The target is an HPr family phosphocarrier protein from Bacillaceae.

Target sequence: MYEIISSDLKINKKLPITQIMALYQTVRNYDGNVYFLSNHKVIDAAKLSKLVSLMLTLNEKSSIKVVIEGQKVQNMINKVTNCCGTAAEKNQNNYKFYVNPTDTVQIL

Starting nanobody, numbered sequentially along the chain: EVQLVESGGGQVETGGSLRLSCQASGSSSEIDDYAWFRQRPGKEREFVATIDVDDGDTTYGSSVKGRFTISRDNAKSTVYLQMNSLKPEDTAVYYCYAETKSSYSWGQGTQVTVSS

Predicted complex (target, then binder):
């Protein structure tokens, strides 16, 4: 049974490329999906070119939403936040959902 | 599966130009993004440029913006990197990268050496 969690991140400064690559590797090793939502765009974080393009073009003090679906989503949200280091502040409000296998969730 | 082969590397003097090519084969019609990365001596691999296959949208790393141009020829499944005003700091192995919805591939890299 997959879970879904979302969290808002406030970006205080741009991530260095080394942190972006570390974030990508963390997502790549996860048996699930990680998405970033920004300005009506949905970015699959497992697609390196899209992740890099998003992170390099974010304005400072921007807000983005991370959505994680899979297993152990609380652990994964913590890993994603840690990869951002001091560049991002985690919103304390997390929204966690359980997804029925017959339900469909579309990220736009 | 997508296979990527880079070419066009070599040695050039400061201020010179090179054009790198990357030929994609296999499931290359499914590619939705190409990118170039590089690894300078003693450094981690870093982003250079990316191009969206469908709309042509490009993004550049700050150290190359204005000097390098990424482009593509979708009919030939080929992506290019035109490198102008080269500096010794551009000396690196350059890697082609391609993505589909479900997969990604790296090339084996081509050496670019910029002499003083």
């Amino acid at each position: 049974m997959y879970e879904i969690i979302s969290s808002d991140l406030k970006i205080n400064k741009k991530l260095p490329i080394t942190q972006i690559m570390a974030l990508y590797q963390t997502v790549r090793n996860y048996d699930g999906n990680v998405y970033f939502l920004s300005n009506h765009k949905v970015i699959d974080a497992a697609k390196l070119s899209k992740l890099v393009s998003l992170m390099l073009t974010l304005n400072e003090k921007s807000s983005i939403k991370v959505v994680i679906e899979g297993q152990k989503v609380q652990n994964m949200i913590n890993k994603v936040t840690n990869c951002c280091g001091t560049a991002a502040e985690k919103n304390q409000n997390n929204y966690k959902f359980y997804v029925n296998p017959t339900d469909t969730v579309q990220i736009l | 599966e997508v296979q990527l082969v880079e070419s066009g590397g070599g040695q050039v003097e400061t201020g010179g130009s090179l054009r790198l090519s990357c030929q994609a084969s296999g499931s290359s019609s499914e590619i939705d993004d190409y990118a170039w990365f590089r690894q300078r001596p003693g450094k981690e691999r870093e982003f250079v440029a990316t191009i969206d296959v469908d709309d042509g949208d490009t993004t550049y790393g700050s150290s190359v913006k204005g000097r390098f141009t990424i482009s593509r020829d979708n009919a030939k499944s080929t992506v290019y990197l035109q490198m102008n005003s080269l500096k010794p700091e551009d000396t690196a192995v350059y890697y082609c990268y391609a993505e589909t919805k479900s997969s990604y591939s790296w090339g084996q890299g081509t050496q670019v050496t910029v002499s003083s």

All structures and changes in binding described here come from computational prediction, not from laboratory measurement.

The first trial, p.Thr59Leu + p.Glu99Tyr + p.Thr100His, ranks lower than the starting design. In that parent, CDR2 residue Thr59 rests against target Ser53. In CDR3, Glu99 lies along target Lys47 and hydrogen-bonds to target Leu48 and Ser49, while the backbone of Thr100 bonds to the same lysine. The variant cannot be placed reliably on the target. Bulkier side chains may disturb this polar fit, but no single mutation can be blamed.

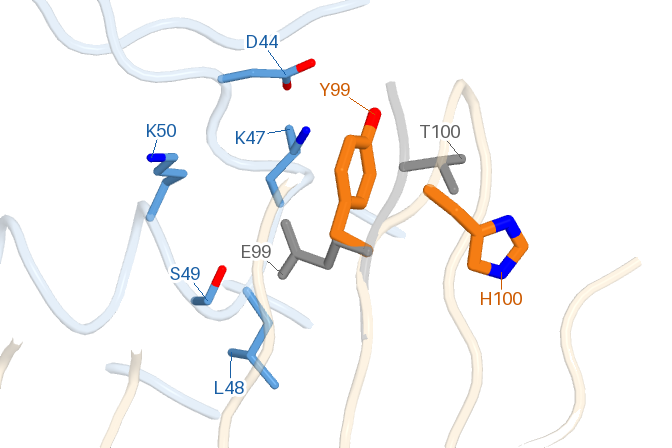
p.Glu99Tyr + p.Thr100His laid onto the parent's pose near target Lys47, Leu48 and Ser49, with old side chains in gray, new ones in orange and target residues in blue. Only one of the repeated predictions is pictured each time, with dashes for its possible hydrogen bonds; the text counts only contacts that most of the models share.

In CDR1, p.Asp33Leu is predicted to be harmful. The parent's aspartate touches target Ser49 and forms a salt bridge with target Lys50, whereas the leucine variant has no dependable pose. Leucine is of similar size but cannot pair with a lysine, which suggests that the charge matters here.

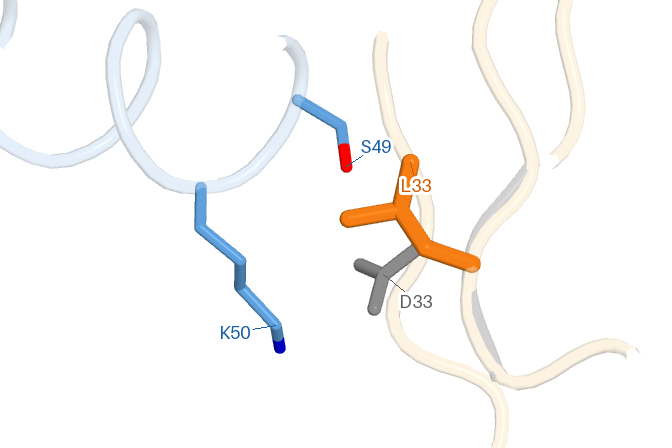
p.Asp33Leu laid onto the parent's pose beside target Ser49 and Lys50.

The pair p.Ala35Asn + p.Asp52Tyr is computed to be strongly unfavorable. CDR1 residue Ala35 has no steady contact with the target, but Asp52 in CDR2 forms a salt bridge with target Lys50. The variant's position is uncertain. Losing that charge pair is a plausible cause, although asparagine could also disturb the nanobody itself.

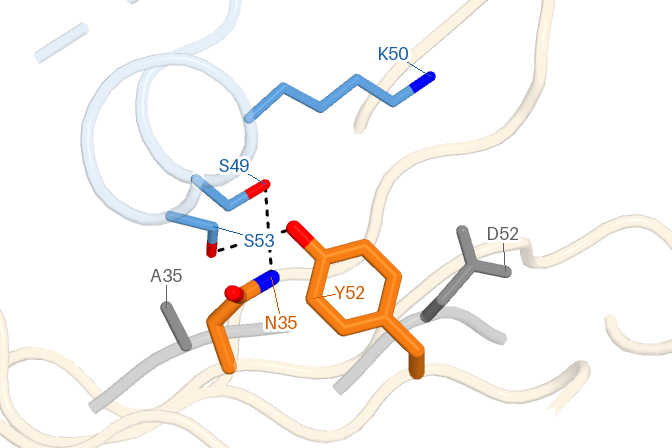
p.Ala35Asn + p.Asp52Tyr, with target Ser49, Lys50 and Ser53.

On its own, p.Asp52Trp underperforms the parent in silico. A large neutral ring replaces the carboxylate that paired with target Lys50, and no clear binding arrangement emerges. This position therefore appears sensitive in itself, whether to lost charge, added bulk or both.

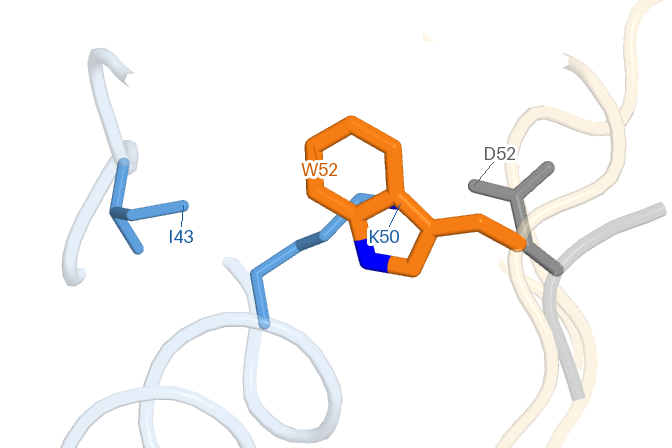
p.Asp52Trp, with target Ile43 and Lys50.

With p.Asp32Glu + p.Ala35Gly, the nanobody is less likely to bind, by the model. The parent's Asp32, in CDR1, makes a salt bridge with target Lys47, while Ala35 makes no lasting contact. The variant's pose is unresolved even though its charge is preserved. Glutamate's extra length may misplace the carboxylate, or glycine may loosen the base of the loop.

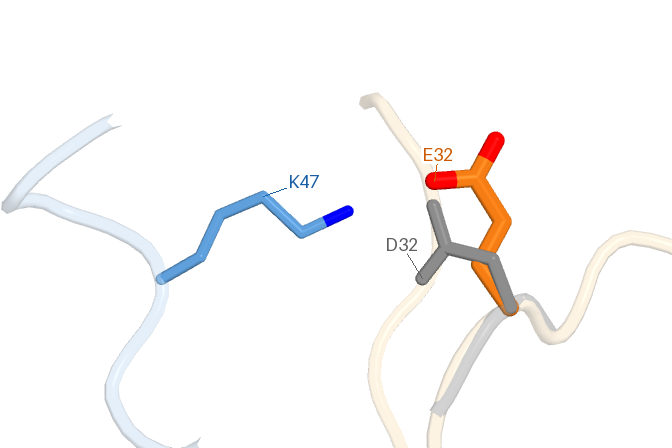
p.Asp32Glu laid onto the parent's pose next to target Lys47.

The CDR3 mutation p.Tyr104Met ranks far higher and becomes the parent. Tyrosine lay against target Arg28 and hydrogen-bonded to it. Methionine gives up that bond but packs against both Arg28 and Tyr24 of the target. Elsewhere, binder Tyr97 also reaches Tyr24, and binder Asp33 gains a salt bridge with target Lys47 and a hydrogen bond to the backbone of target Ser49. These scattered gains suggest that the flexible side chain lets the whole nanobody settle differently.

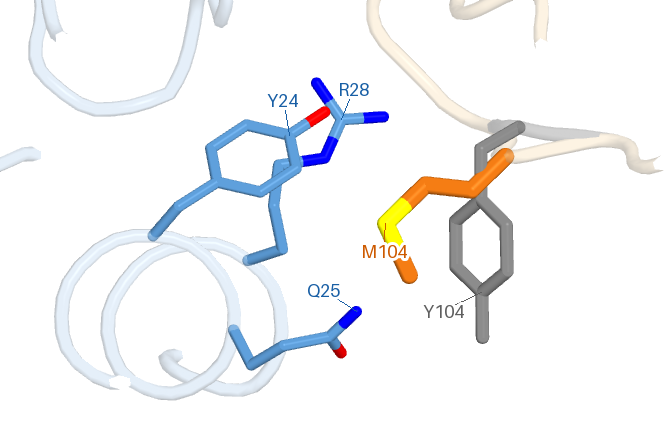
p.Tyr104Met near target Tyr24, Gln25 and Arg28, with the old binder laid onto the new pose.

At the same position, p.Met104Asp is predicted to be very harmful. Aspartate still touches target Arg28 and adds a salt bridge to it, but loses methionine's contact with target Tyr24. Binder Asp32 also loses its backbone bond to target Lys47, and Asp33 gives up its recent gains. An exposed charge pair apparently cannot replace the packing of a larger, uncharged side chain.

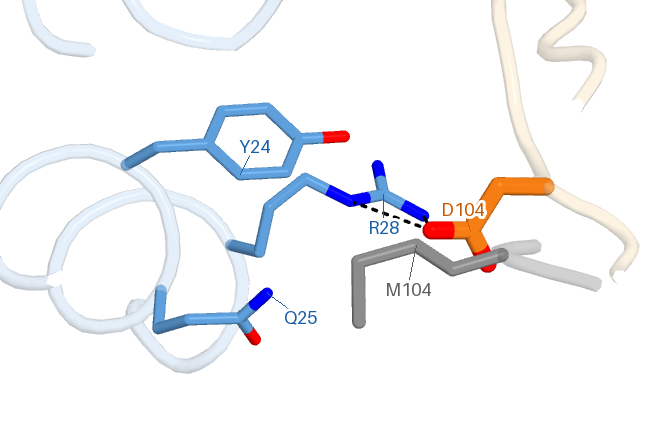
p.Met104Asp, with target Tyr24, Gln25 and Arg28.

The trial p.Asp32Ser + p.Asp52Ser ranks far below the parent. There, the backbone of Asp32 bonds to target Lys47, and Asp52 pairs with both target lysines, Lys47 and Lys50. The serine variant finds no well-defined pose. Serine is polar but short and neutral, so the likely cost is lost negative charge facing the lysines, though the mutations cannot be judged separately.

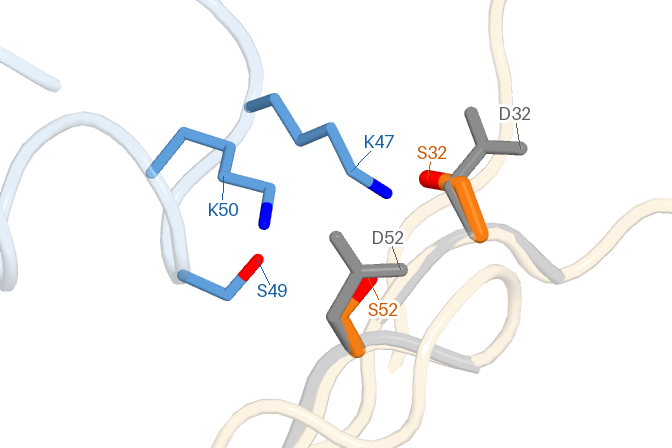
p.Asp32Ser + p.Asp52Ser laid onto the parent's pose by target Lys47, Ser49 and Lys50.

Together, p.Asp57Glu + p.Tyr97Phe are computed to be favorable, and both are carried forward. In CDR2, the longer Glu57 keeps the salt bridge with target Lys50 and adds a hydrogen bond to target Ser53. In CDR3, Phe97 loses tyrosine's hydrogen bond to target Tyr24 but still packs against Tyr24 and target Leu48. The gain could come from the acid's longer reach, from a more hydrophobic ring beside the leucine, or from both.

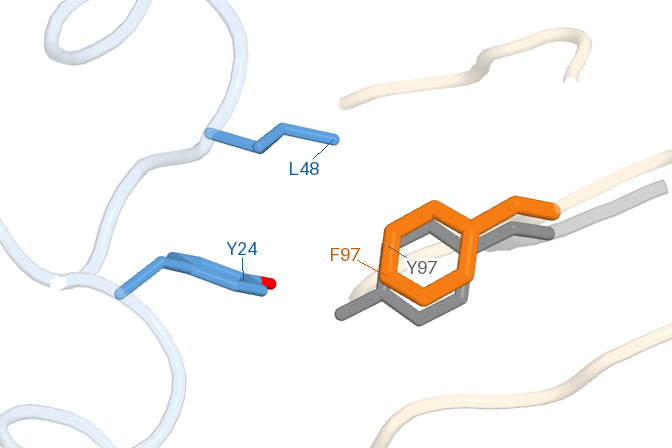
p.Tyr97Phe, with target Tyr24 and Leu48.

Within CDR3, p.Ser102Pro underperforms by a wide margin in silico. Serine and proline alike only graze target Arg28, so the contacts do not explain the result. Proline restricts the backbone and removes an amide hydrogen, which may be incompatible with this loop's shape.

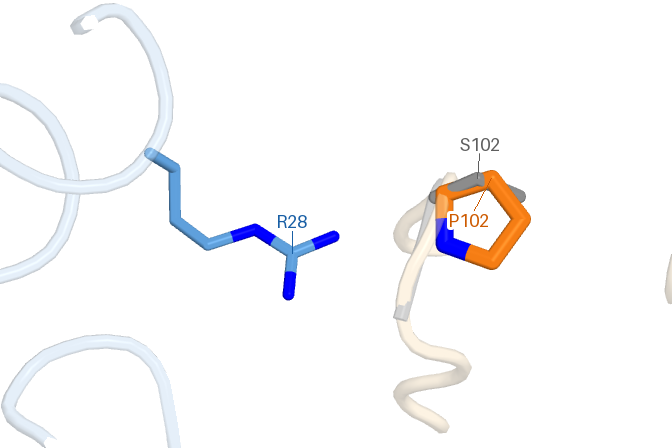
p.Ser102Pro near target Arg28.

The combination p.Asp32Thr + p.Ala35Val + p.Ser103Pro is much less likely to bind, by the model. In the parent, Asp32 and CDR3 residue Ser103 use their backbones to bond to target Lys47 and Arg28, respectively, while Ala35 just brushes target Leu48. No trustworthy pose is found for the variant. The lost charge, a crowded valine or another proline in CDR3 could each contribute.

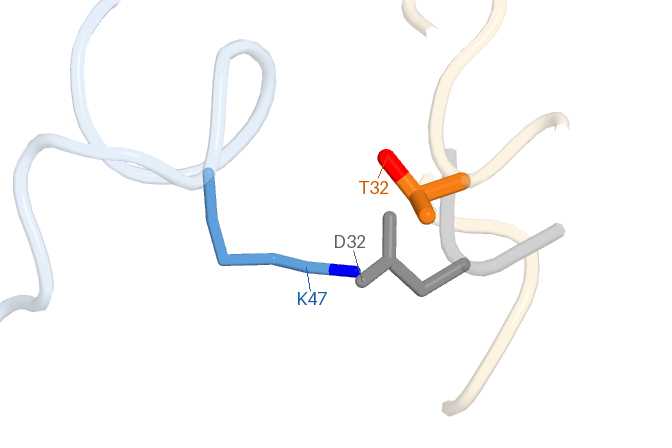
p.Asp32Thr beside target Lys47.

The CDR3 set p.Glu99Gln + p.Ser103Trp + p.Met104Tyr outperforms the parent in silico and replaces it. Gln99 keeps glutamate's contacts with target Tyr24, Lys47 and Leu48, and adds a hydrogen bond to the backbone of target Ala46, plausibly because an amide can donate as well as accept. Trp103 retains serine's backbone bond to target Arg28. Tyr104, the starting residue, now packs against target Tyr24 and Arg28 as methionine did, so methionine is not essential to that fit.

Elsewhere, binder Asp32 regains its salt bridge with target Lys47, and framework residues Phe37 and Phe47 pick up target Ile17 and Leu56, respectively, while binder Thr59 leaves target Val52. The credit belongs to the set as a whole.

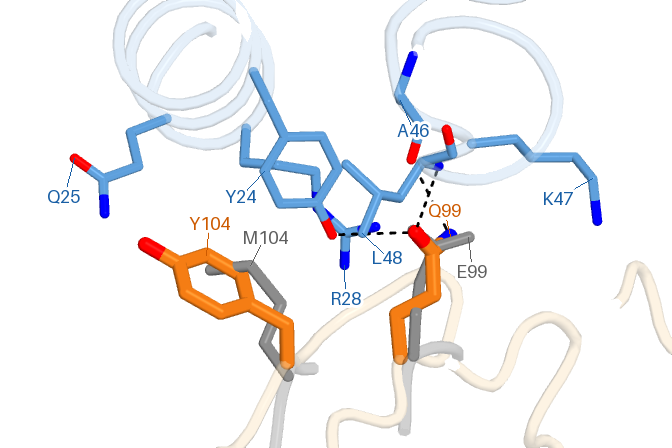
p.Glu99Gln + p.Met104Tyr, with target Tyr24, Arg28, Ala46, Lys47 and Leu48.

In CDR2, p.Asp52Asn + p.Asp54Glu is predicted to be severely harmful. The parent's Asp52 lies against target Lys50 and pairs with both lysines, while Asp54 pairs with target Lys47. The variant's placement is unreliable. Asparagine keeps aspartate's shape without its charge, which again points to electrostatics, but lengthening residue 54 may share the blame.

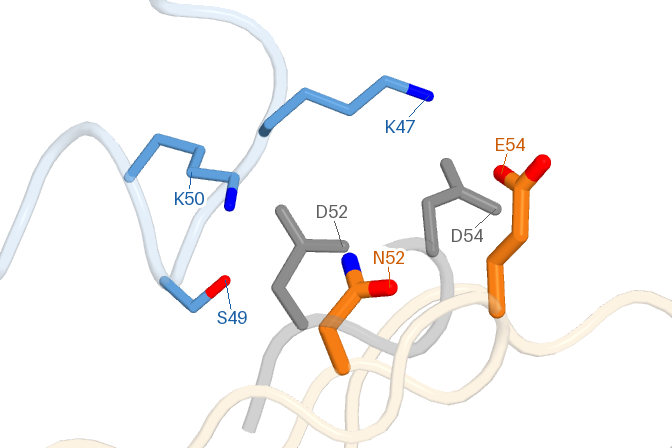
p.Asp52Asn + p.Asp54Glu, with target Lys47, Ser49 and Lys50.

The single mutation p.Tyr104Asp ranks lower than the parent. Tyrosine packed against target Tyr24 and Arg28, whereas aspartate touches and hydrogen-bonds to Tyr24 and forms a salt bridge with Arg28. The previously gained contacts of binder Asp32, Phe37 and Phe47 disappear, although Thr59 returns to target Val52. As before, local polar gains at position 104 seem to come at the expense of the wider fit.

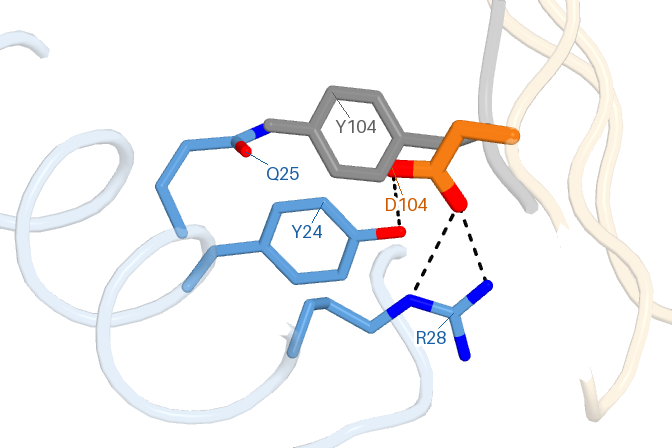
p.Tyr104Asp, with target Tyr24, Gln25 and Arg28.

For p.Asp32Asn + p.Asp52Leu + p.Phe97Ile, the computed effect is highly unfavorable. The parent's aspartates form salt bridges with the target lysines, and Phe97 packs against target Tyr24 and Leu48. The variant has no settled pose. It both neutralizes the acids and swaps a flat ring for a smaller, branched side chain, and either change could be costly.

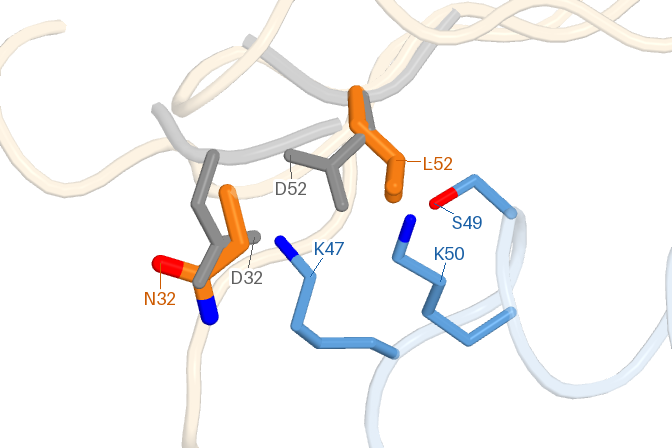
p.Asp32Asn + p.Asp52Leu laid onto the parent's pose near target Lys47, Ser49 and Lys50.

A nanobody carrying p.Asp52Trp + p.Phe97Ile + p.Tyr104Val is far less likely to bind, by the model. The mutations remove the acid that paired with target Lys47 and Lys50, along with the rings that packed against target Tyr24, Leu48 and Arg28. How the variant would sit is unclear. Since tryptophan at 52 already ranked lower alone, the cost of the smaller hydrophobic residues remains undetermined.

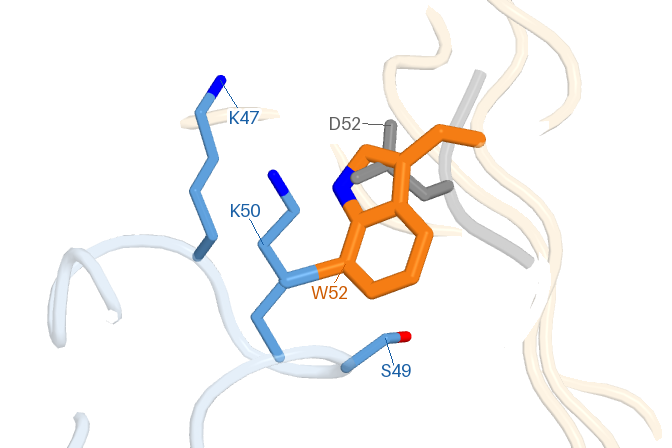
p.Asp52Trp, with target Lys47, Ser49 and Lys50.

The best design overall carries p.Asp57Glu + p.Tyr97Phe + p.Glu99Gln + p.Ser103Trp, with position 104 back at tyrosine. It ranks far higher than the starting design, and its interface is predicted with confidence.

Final sequence: EVQLVESGGGQVETGGSLRLSCQASGSSSEIDDYAWFRQRPGKEREFVATIDVDDGETTYGSSVKGRFTISRDNAKSTVYLQMNSLKPEDTAVYYCFAQTKSWYSWGQGTQVTVSS

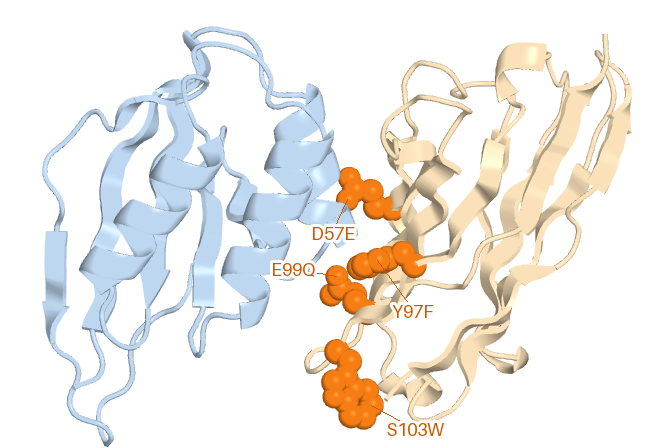
The final complex, with the target in pale blue, the binder in pale orange and side chains that differ from the start as orange spheres.

Against this target, the predictions favor an acidic CDR1 and CDR2 facing target Lys47 and Lys50, supplied by binder Asp32, Asp33, Asp52, Asp54, Asp55 and Glu57. Single mutations support the aspartates at 33 and 52, while the evidence at 32 and 54 comes only from combinations. Beside these charges, aromatic side chains cover a hydrophobic surface: framework Phe37 and Phe47 meet target Ile17, Met21, Leu48, Val52 and Leu56, and binder Phe97 meets target Tyr24 and Leu48.

In CDR3, the favored design has a polar glutamine at 99, bonding to target Tyr24 and the backbone of target Ala46 and Leu48. The backbone of binder residues 100, 101 and 103 bonds to target Arg28, and position 104 suits a sizeable uncharged residue, methionine or tyrosine, packed against Tyr24 and Arg28. The predictions argue against neutralizing the acids that face the lysines, against proline at 102, and against aspartate at 104, even though it offers a salt bridge.